Client: My target is a GNAT family N-acetyltransferase from Clostridium: MLLVNYFKSFFDNNYFCGYVGVLDNKIVAISVGMKKPWINGIEYYIDEFCVDYDMQGKGIGSSFIKGIEEDISKQGMNGMILNTEKDFPSYNFYIKNGFKGIDNLVVLGK

The starting binder is this nanobody: QVQLVETGGGLVQPGGSLRLSCTASGFTLSTEVVTWYRQAPGKQRELVAVIAPKRNRTNYTDSVRGRFTISRDNTKNMVYLQMNSLKPEDTAVYYCNVVRESSWGQGTQVTVSS

Predicted starting complex, target first:
């Protein structure tokens, strides 16, 4: 049974938080991110996401996402957002797990 | 074949310090989430510390926070656990592992005793 545990900031500031997925007392998944205010509430922004590759065929990644969704809802957050590239294998994983593209946004850097 | 090796354990008095090392053969640690665990006699293996590769983000179990520091040296392909202010309850076999590896190494024994 996968246990999904929330953790607070790694650093001196409190912006970062995340989740670990634990199976048989071993971390098999980790998500690092932040609570990010937006016009309709607070969302969980995923900065880093790692799942045991050998466990991907066993649904660990999907169970981890579901556990995160349940906890962010309990904490009063109302969204989960990330940036990825459409050519990355992880893109299909996110789409399979209910993420959708936001067609009217672009990322601009300087 | 992936292999993780733990070194640096030993016998130390309460209040003392040790630095554990985690090395890998067959892959680089710089892109891995690396974790330290420990197992005391008669207890289940427990999480101690974690370091994520992006921005070297770390976290610790409450009982070691402020006393233990996990760090990464990518030039040597090593991860360390600096253990300060050691207590008898820190006595355990310590293991390092990565998210993708399901097998465990031999570990390194840490004994805190007067």

What is the site like?

Consultant: The target offers hydrophobic strand residues, including I27, V28, I30, V32 and C50, along with K26, acidic D47 and E48, and a loop carrying F10, F11 and F16. The binder's CDR3 hydrogen-bonds through its backbone to target K26, while CDR2 reaches the acids and phenylalanines. Numbering is sequential along each chain, not an antibody scheme. All structures and outcomes here are predictions, with no affinity measurements behind them.

Client: What does K54W/V99F do?

Consultant: It ranks far worse than the start. In CDR2, binder K54 originally forms a salt bridge with target D47, while V99 in CDR3 lies against target V28, C50 and V51. Lost charge or added bulk could be responsible, but the variant cannot be placed reliably.

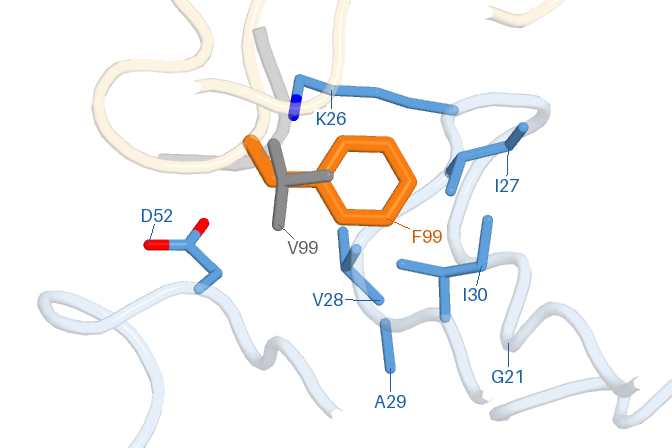
V99F is overlaid on the earlier pose near target K26, I27 and V28, with the old side chain gray, the new one orange and target residues blue. Throughout, dashed lines are the polar contacts of just the one model drawn; only those that persist from model to model count as bonds in the text.

Client: What about R55Q/T58S in CDR2?

Consultant: The ranking is essentially unchanged, so the starting design stays. Glutamine gives up the salt bridge from binder R55 to target D47, and position 58 only grazes target F10 either way. That bridge seems dispensable here.

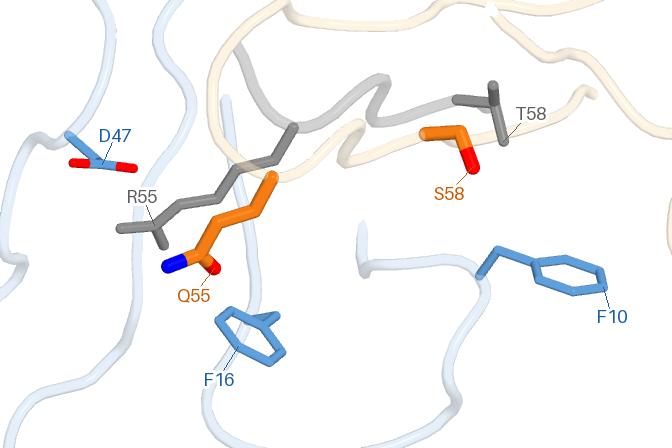
R55Q/T58S is shown with target F10, F16 and D47.

Client: And A52M/V98L?

Consultant: The modelled interaction gets stronger, making this the best design so far. In CDR2, A52 scarcely reaches target E48, whereas methionine rests against target I30, V32 and E48. Binder position 98 keeps its backbone hydrogen bond to target K26. A long, flexible nonpolar side chain plausibly fills spare room, though neither replacement is tested alone.

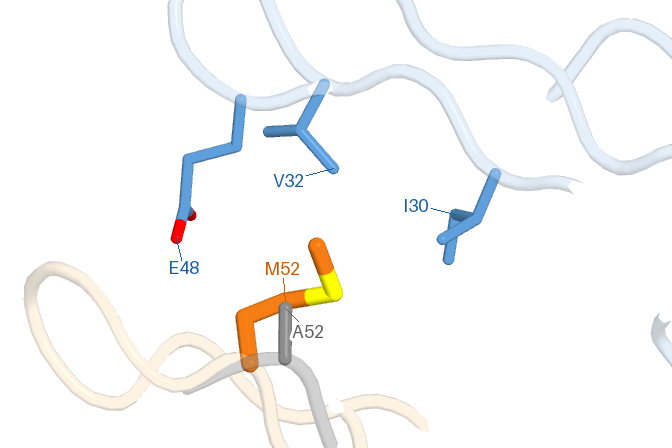
A52M is shown with target I30, V32 and E48.

Client: Building on that, how does V33K/N59P fare?

Consultant: The calculation strongly disfavors it and gives no dependable placement. Binder V33 in CDR1 contacts target I30 and C50, a nonpolar surface that may suit lysine poorly. Binder N59 only brushes target S9, but proline could distort the CDR2 backbone.

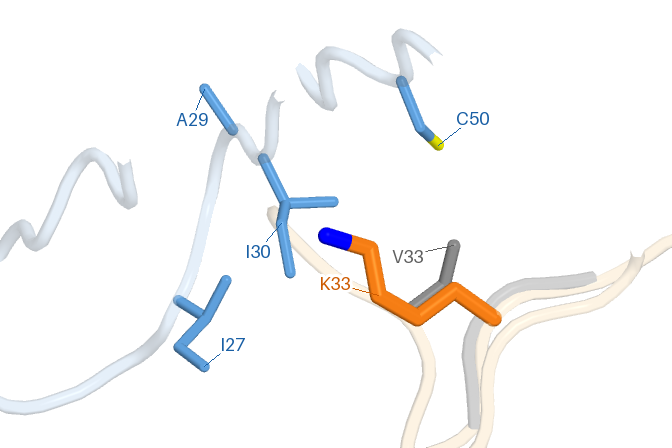
V33K is overlaid on the earlier pose near target I27, A29, I30 and C50.

Client: What happens with N97W/V99F in CDR3?

Consultant: This variant is expected to be a weaker binder. Tryptophan turns a marginal contact with target K26 into packing and hydrogen-bonds to target D52. Phenylalanine spreads across target I27 through I30 and makes a backbone hydrogen bond with target Y53. However, binder positions 98, 99 and 101 lose their backbone bonds to target K26, and binder V33 leaves target I30. The larger rings may gain contact by pulling CDR3 out of alignment.

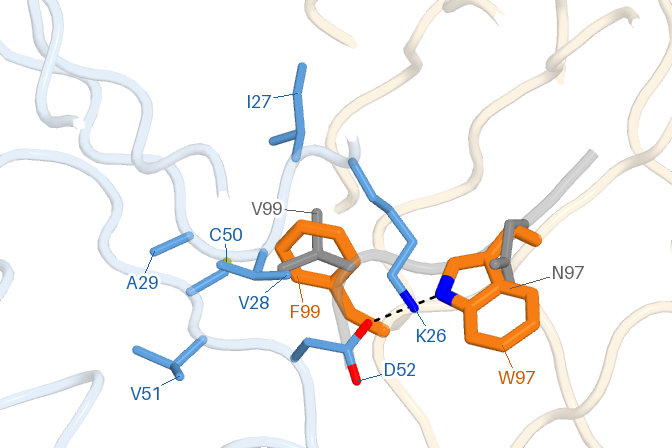
N97W/V99F is shown with target K26, I27, V28, C50 and D52.

Client: How about N59P/R100N?

Consultant: It ranks much worse, and its position on the target is uncertain. Beforehand, binder N59 just skims target S9, as R100 does target V51 and D52, so lost contacts explain little. Both variants containing N59P fare badly, which casts suspicion on proline without isolating it.

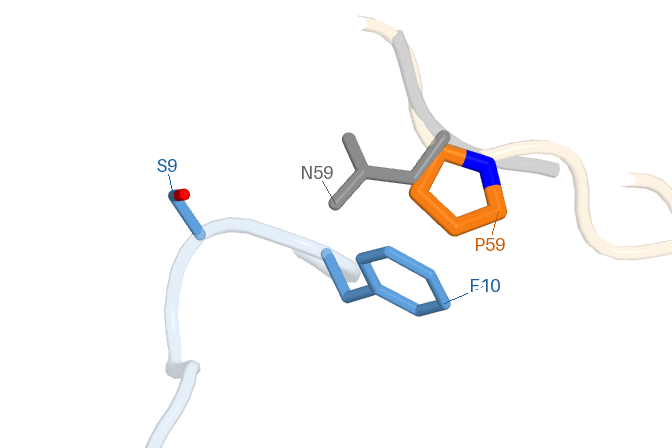
N59P is overlaid on the earlier pose near target S9 and F10.

Client: What does P53V/E101R give?

Consultant: It is predicted to strengthen binding, and both replacements join the best design so far. Binder P53 hardly meets target E48, but valine forms a backbone hydrogen bond to it, plausibly through the amide hydrogen that proline lacks. Binder position 101 keeps its backbone bond to target K26. Arginine may suit the nearby target D52 and D54 better than glutamate, although no salt bridge appears. Binder V99 also gains contact with target A29, and binder R100 with target C50.

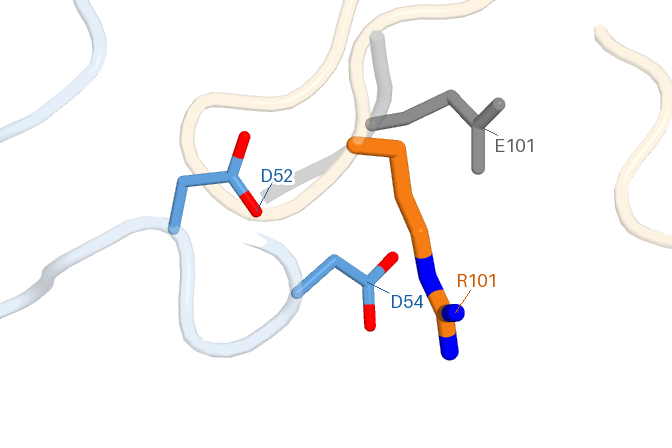
E101R is shown with target D52 and D54.

Client: And V50N/R101H?

Consultant: The modelled interaction gets weaker. Position 50 in CDR2 stays at the fringe of target I30, while histidine keeps the backbone bond to target K26 and adds a hydrogen bond to target D54. Binder R55 gains salt bridges, but binder V53 loses its bond to target E48, and binder V33 and K54 lose packing against target C50 and D47, respectively. Those losses may outweigh the gains.

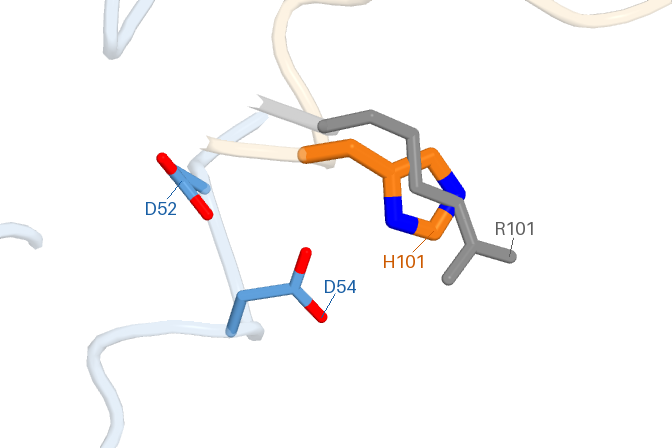
R101H is shown with target D52 and D54.

Client: What comes of T58L/V99K?

Consultant: It is heavily disfavored by the calculation, with no trustworthy bound arrangement. Binder T58 is peripheral, near target F10, but V99 nestles against target I27, V28, A29, I30 and C50. Burying lysine's charge there would probably be costly.

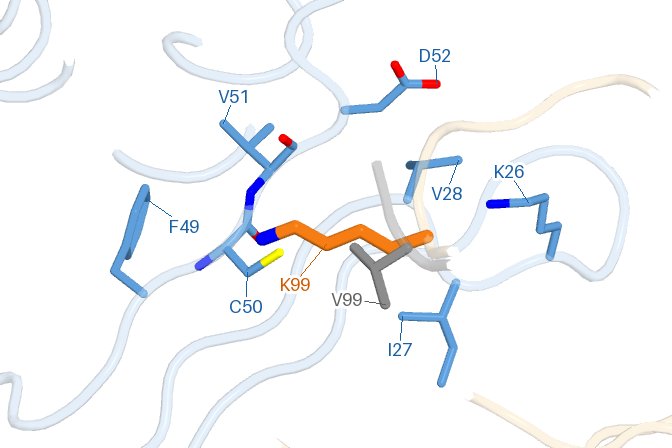
V99K is overlaid on the earlier pose near target K26, I27, V28 and C50.

Client: How does L98Y/R100Y compare?

Consultant: It ranks worse. Binder position 98 retains its backbone bond to target K26, and Y100 adds target V51 and D52 to arginine's contacts with C50 and Y53. Over in CDR2, however, V53 loses its bond to target E48 and K54 its salt bridge to target D47. Extra contact in one loop seems to come at the other's expense.

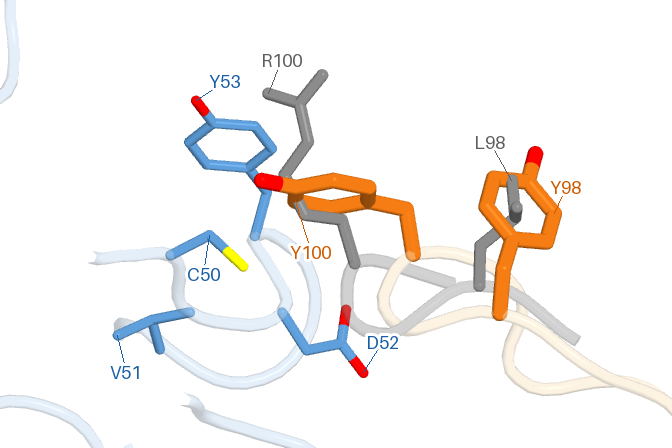
L98Y/R100Y is shown with target C50, V51, D52 and Y53.

Client: What about R57S/N59H in CDR2?

Consultant: Predicted binding stays about level, so neither replacement is kept. Binder R57 lies against target F16 and V32 and forms salt bridges with D47 and E48; serine trades all that for contact with target F11. Histidine engages target F10 and F11, where asparagine was marginal. New links from binder R55 to target D47 and binder S102 to target D52 may help compensate.

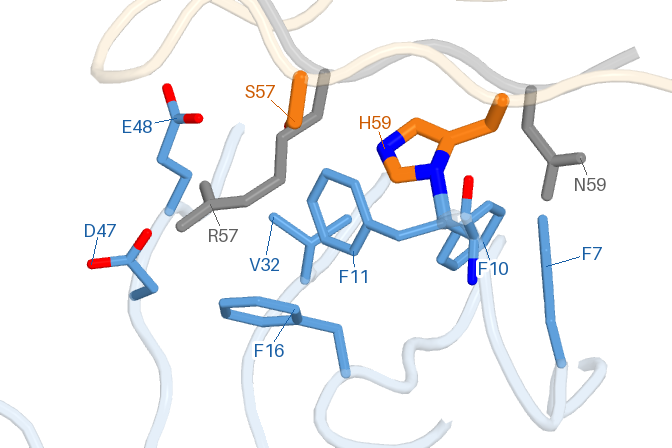
R57S/N59H is shown with target F10, F11, F16, V32, D47 and E48.

Client: And R57D/N59M at the same positions?

Consultant: That is expected to be a far weaker binder, and no reliable complex emerges. Aspartate puts a negative charge where arginine paired with target D47 and E48, so repulsion is a reasonable guess. Methionine's effect near target F10 cannot be separated out.

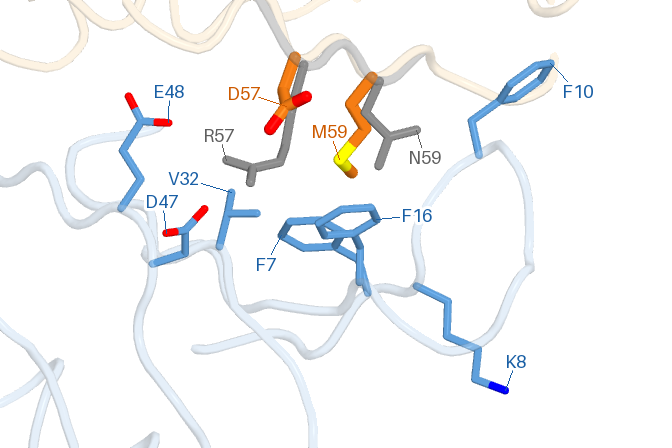
R57D/N59M is overlaid on the earlier pose near target F10, F16, D47 and E48.

Client: What does V99K/R101L do?

Consultant: It ranks far worse, with no settled placement. Binder R101 holds target K26 through its backbone, which leucine could in principle also do. V99K again accompanies a large drop, supporting the inference that the target's nonpolar patch around V28 tolerates charge poorly.

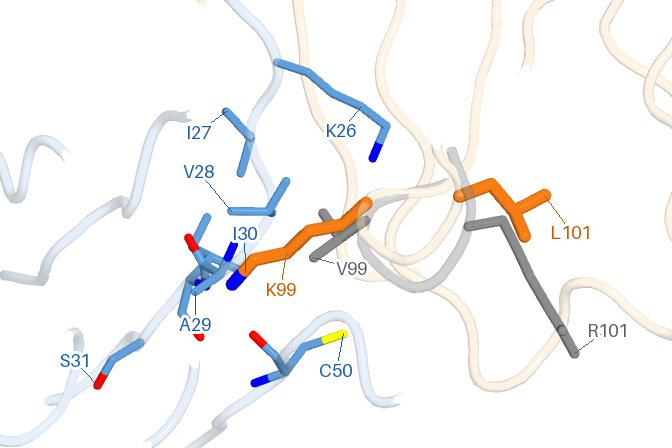
V99K/R101L is overlaid on the earlier pose near target K26, V28, I30 and C50.

Client: How about M52K/V53H?

Consultant: The pair is predicted to weaken binding greatly, leaving the new contacts uncertain. Lysine brings a charge to where binder M52 meets nonpolar target I30 and V32, and nearby target E48 may not compensate. Histidine could also disturb the backbone bond from binder position 53 to that glutamate.

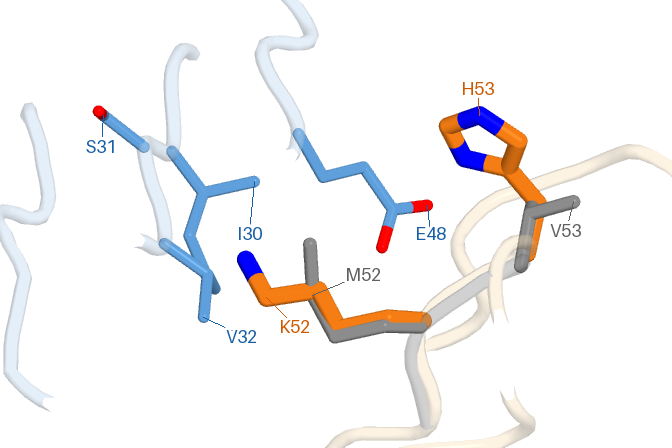
M52K/V53H is overlaid on the earlier pose near target I30, V32 and E48.

Client: And V33Y/K54H?

Consultant: The calculation disfavors it. Tyrosine preserves valine's contacts with target I30 and C50 and adds a hydrogen bond to target E48. Histidine still engages E48 but lacks lysine's salt bridge to target D47. Binder V53 also loses its backbone bond, and binder V99 its contact with target A29. A looser CDR2 may explain the result.

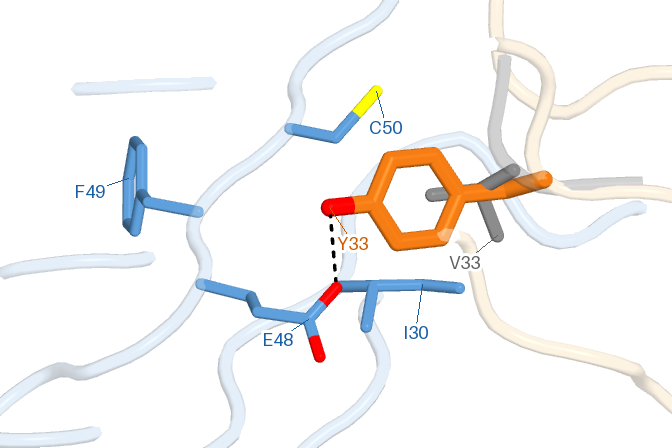
V33Y is shown with target I30, E48, F49 and C50.

Client: What happens with R57M/L98V?

Consultant: This variant ranks better and becomes the best design so far. Methionine gives up arginine's salt bridges, keeps target F16 and V32, and adds target F11, suggesting that a flexible nonpolar chain suits this aromatic patch. Binder R55 now pairs with target D47, and binder S102 hydrogen-bonds to target D52. L98V restores the original valine with its backbone bond intact, and may also contribute.

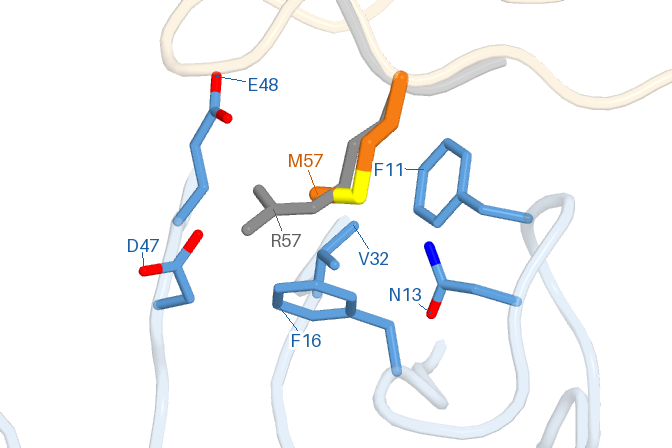
R57M is shown with target F11, F16, V32, D47 and E48.

Client: How does M57L/R101H fare?

Consultant: The modelled interaction weakens. Leucine keeps target F11 and F16 but exchanges V32 for N13, while histidine retains the bond to target K26 and adds contact with target Y53. Despite new polar links elsewhere, binder V33 loses target C50, binder M52 loses target I30, and binder V53 loses its bond to target E48. Branched leucine may fit less well, but R101H also appears in an earlier disfavored variant.

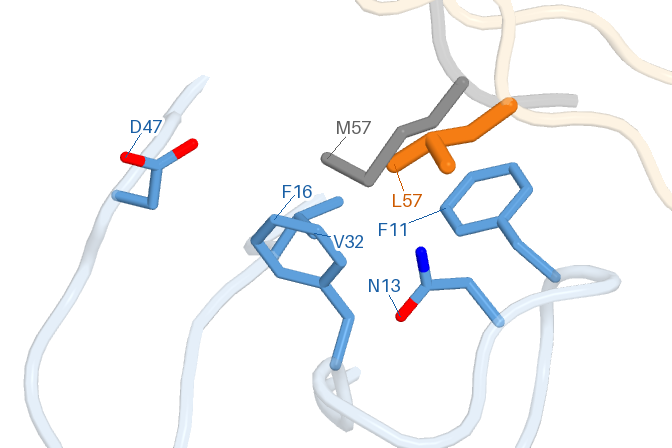
M57L is shown with target F11, N13, F16, V32 and D47.

Client: Which design comes out best overall?

Consultant: The one carrying A52M/P53V/R57M/E101R: QVQLVETGGGLVQPGGSLRLSCTASGFTLSTEVVTWYRQAPGKQRELVAVIMVKRNMTNYTDSVRGRFTISRDNTKNMVYLQMNSLKPEDTAVYYCNVVRRSSWGQGTQVTVSS

It ranks far better than the start, with moderate confidence in its predicted interface.

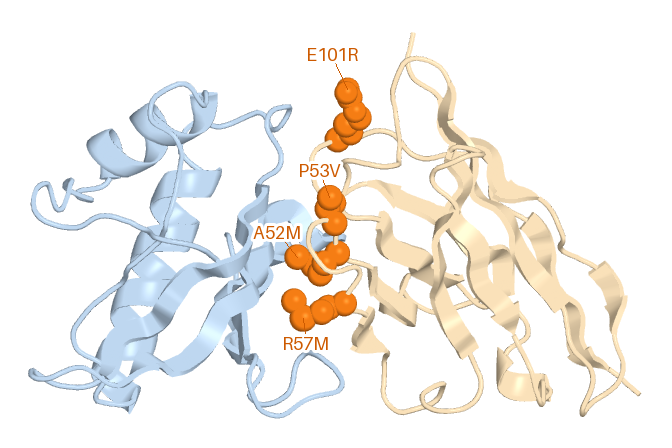
The final complex shows the target in pale blue and the binder in pale orange, with side chains that differ from the start as orange spheres.

Client: So what does this target want from a binder?

Consultant: The predictions favor modestly sized nonpolar side chains on its hydrophobic surface: binder V33 against target I30 and C50, binder V99 along target I27 through I30, and methionines at binder 52 and 57 reaching target V32 and the phenylalanine loop. Framework Y37, L47 and W104 support these around target K26 and I27.

They also favor backbone hydrogen bonds from binder 98, 99 and 101 to target K26, and from binder 53 and 54 to target E48, with the binder's positive K54 beside target D47. Several disfavored variants gain contacts while losing some of these bonds.

The calculation disfavors variants with lysine at binder 33, 52 or 99, aspartate at 57, proline at 59, or added aromatic bulk in CDR3. Because the replacements come in pairs, each preference remains an inference.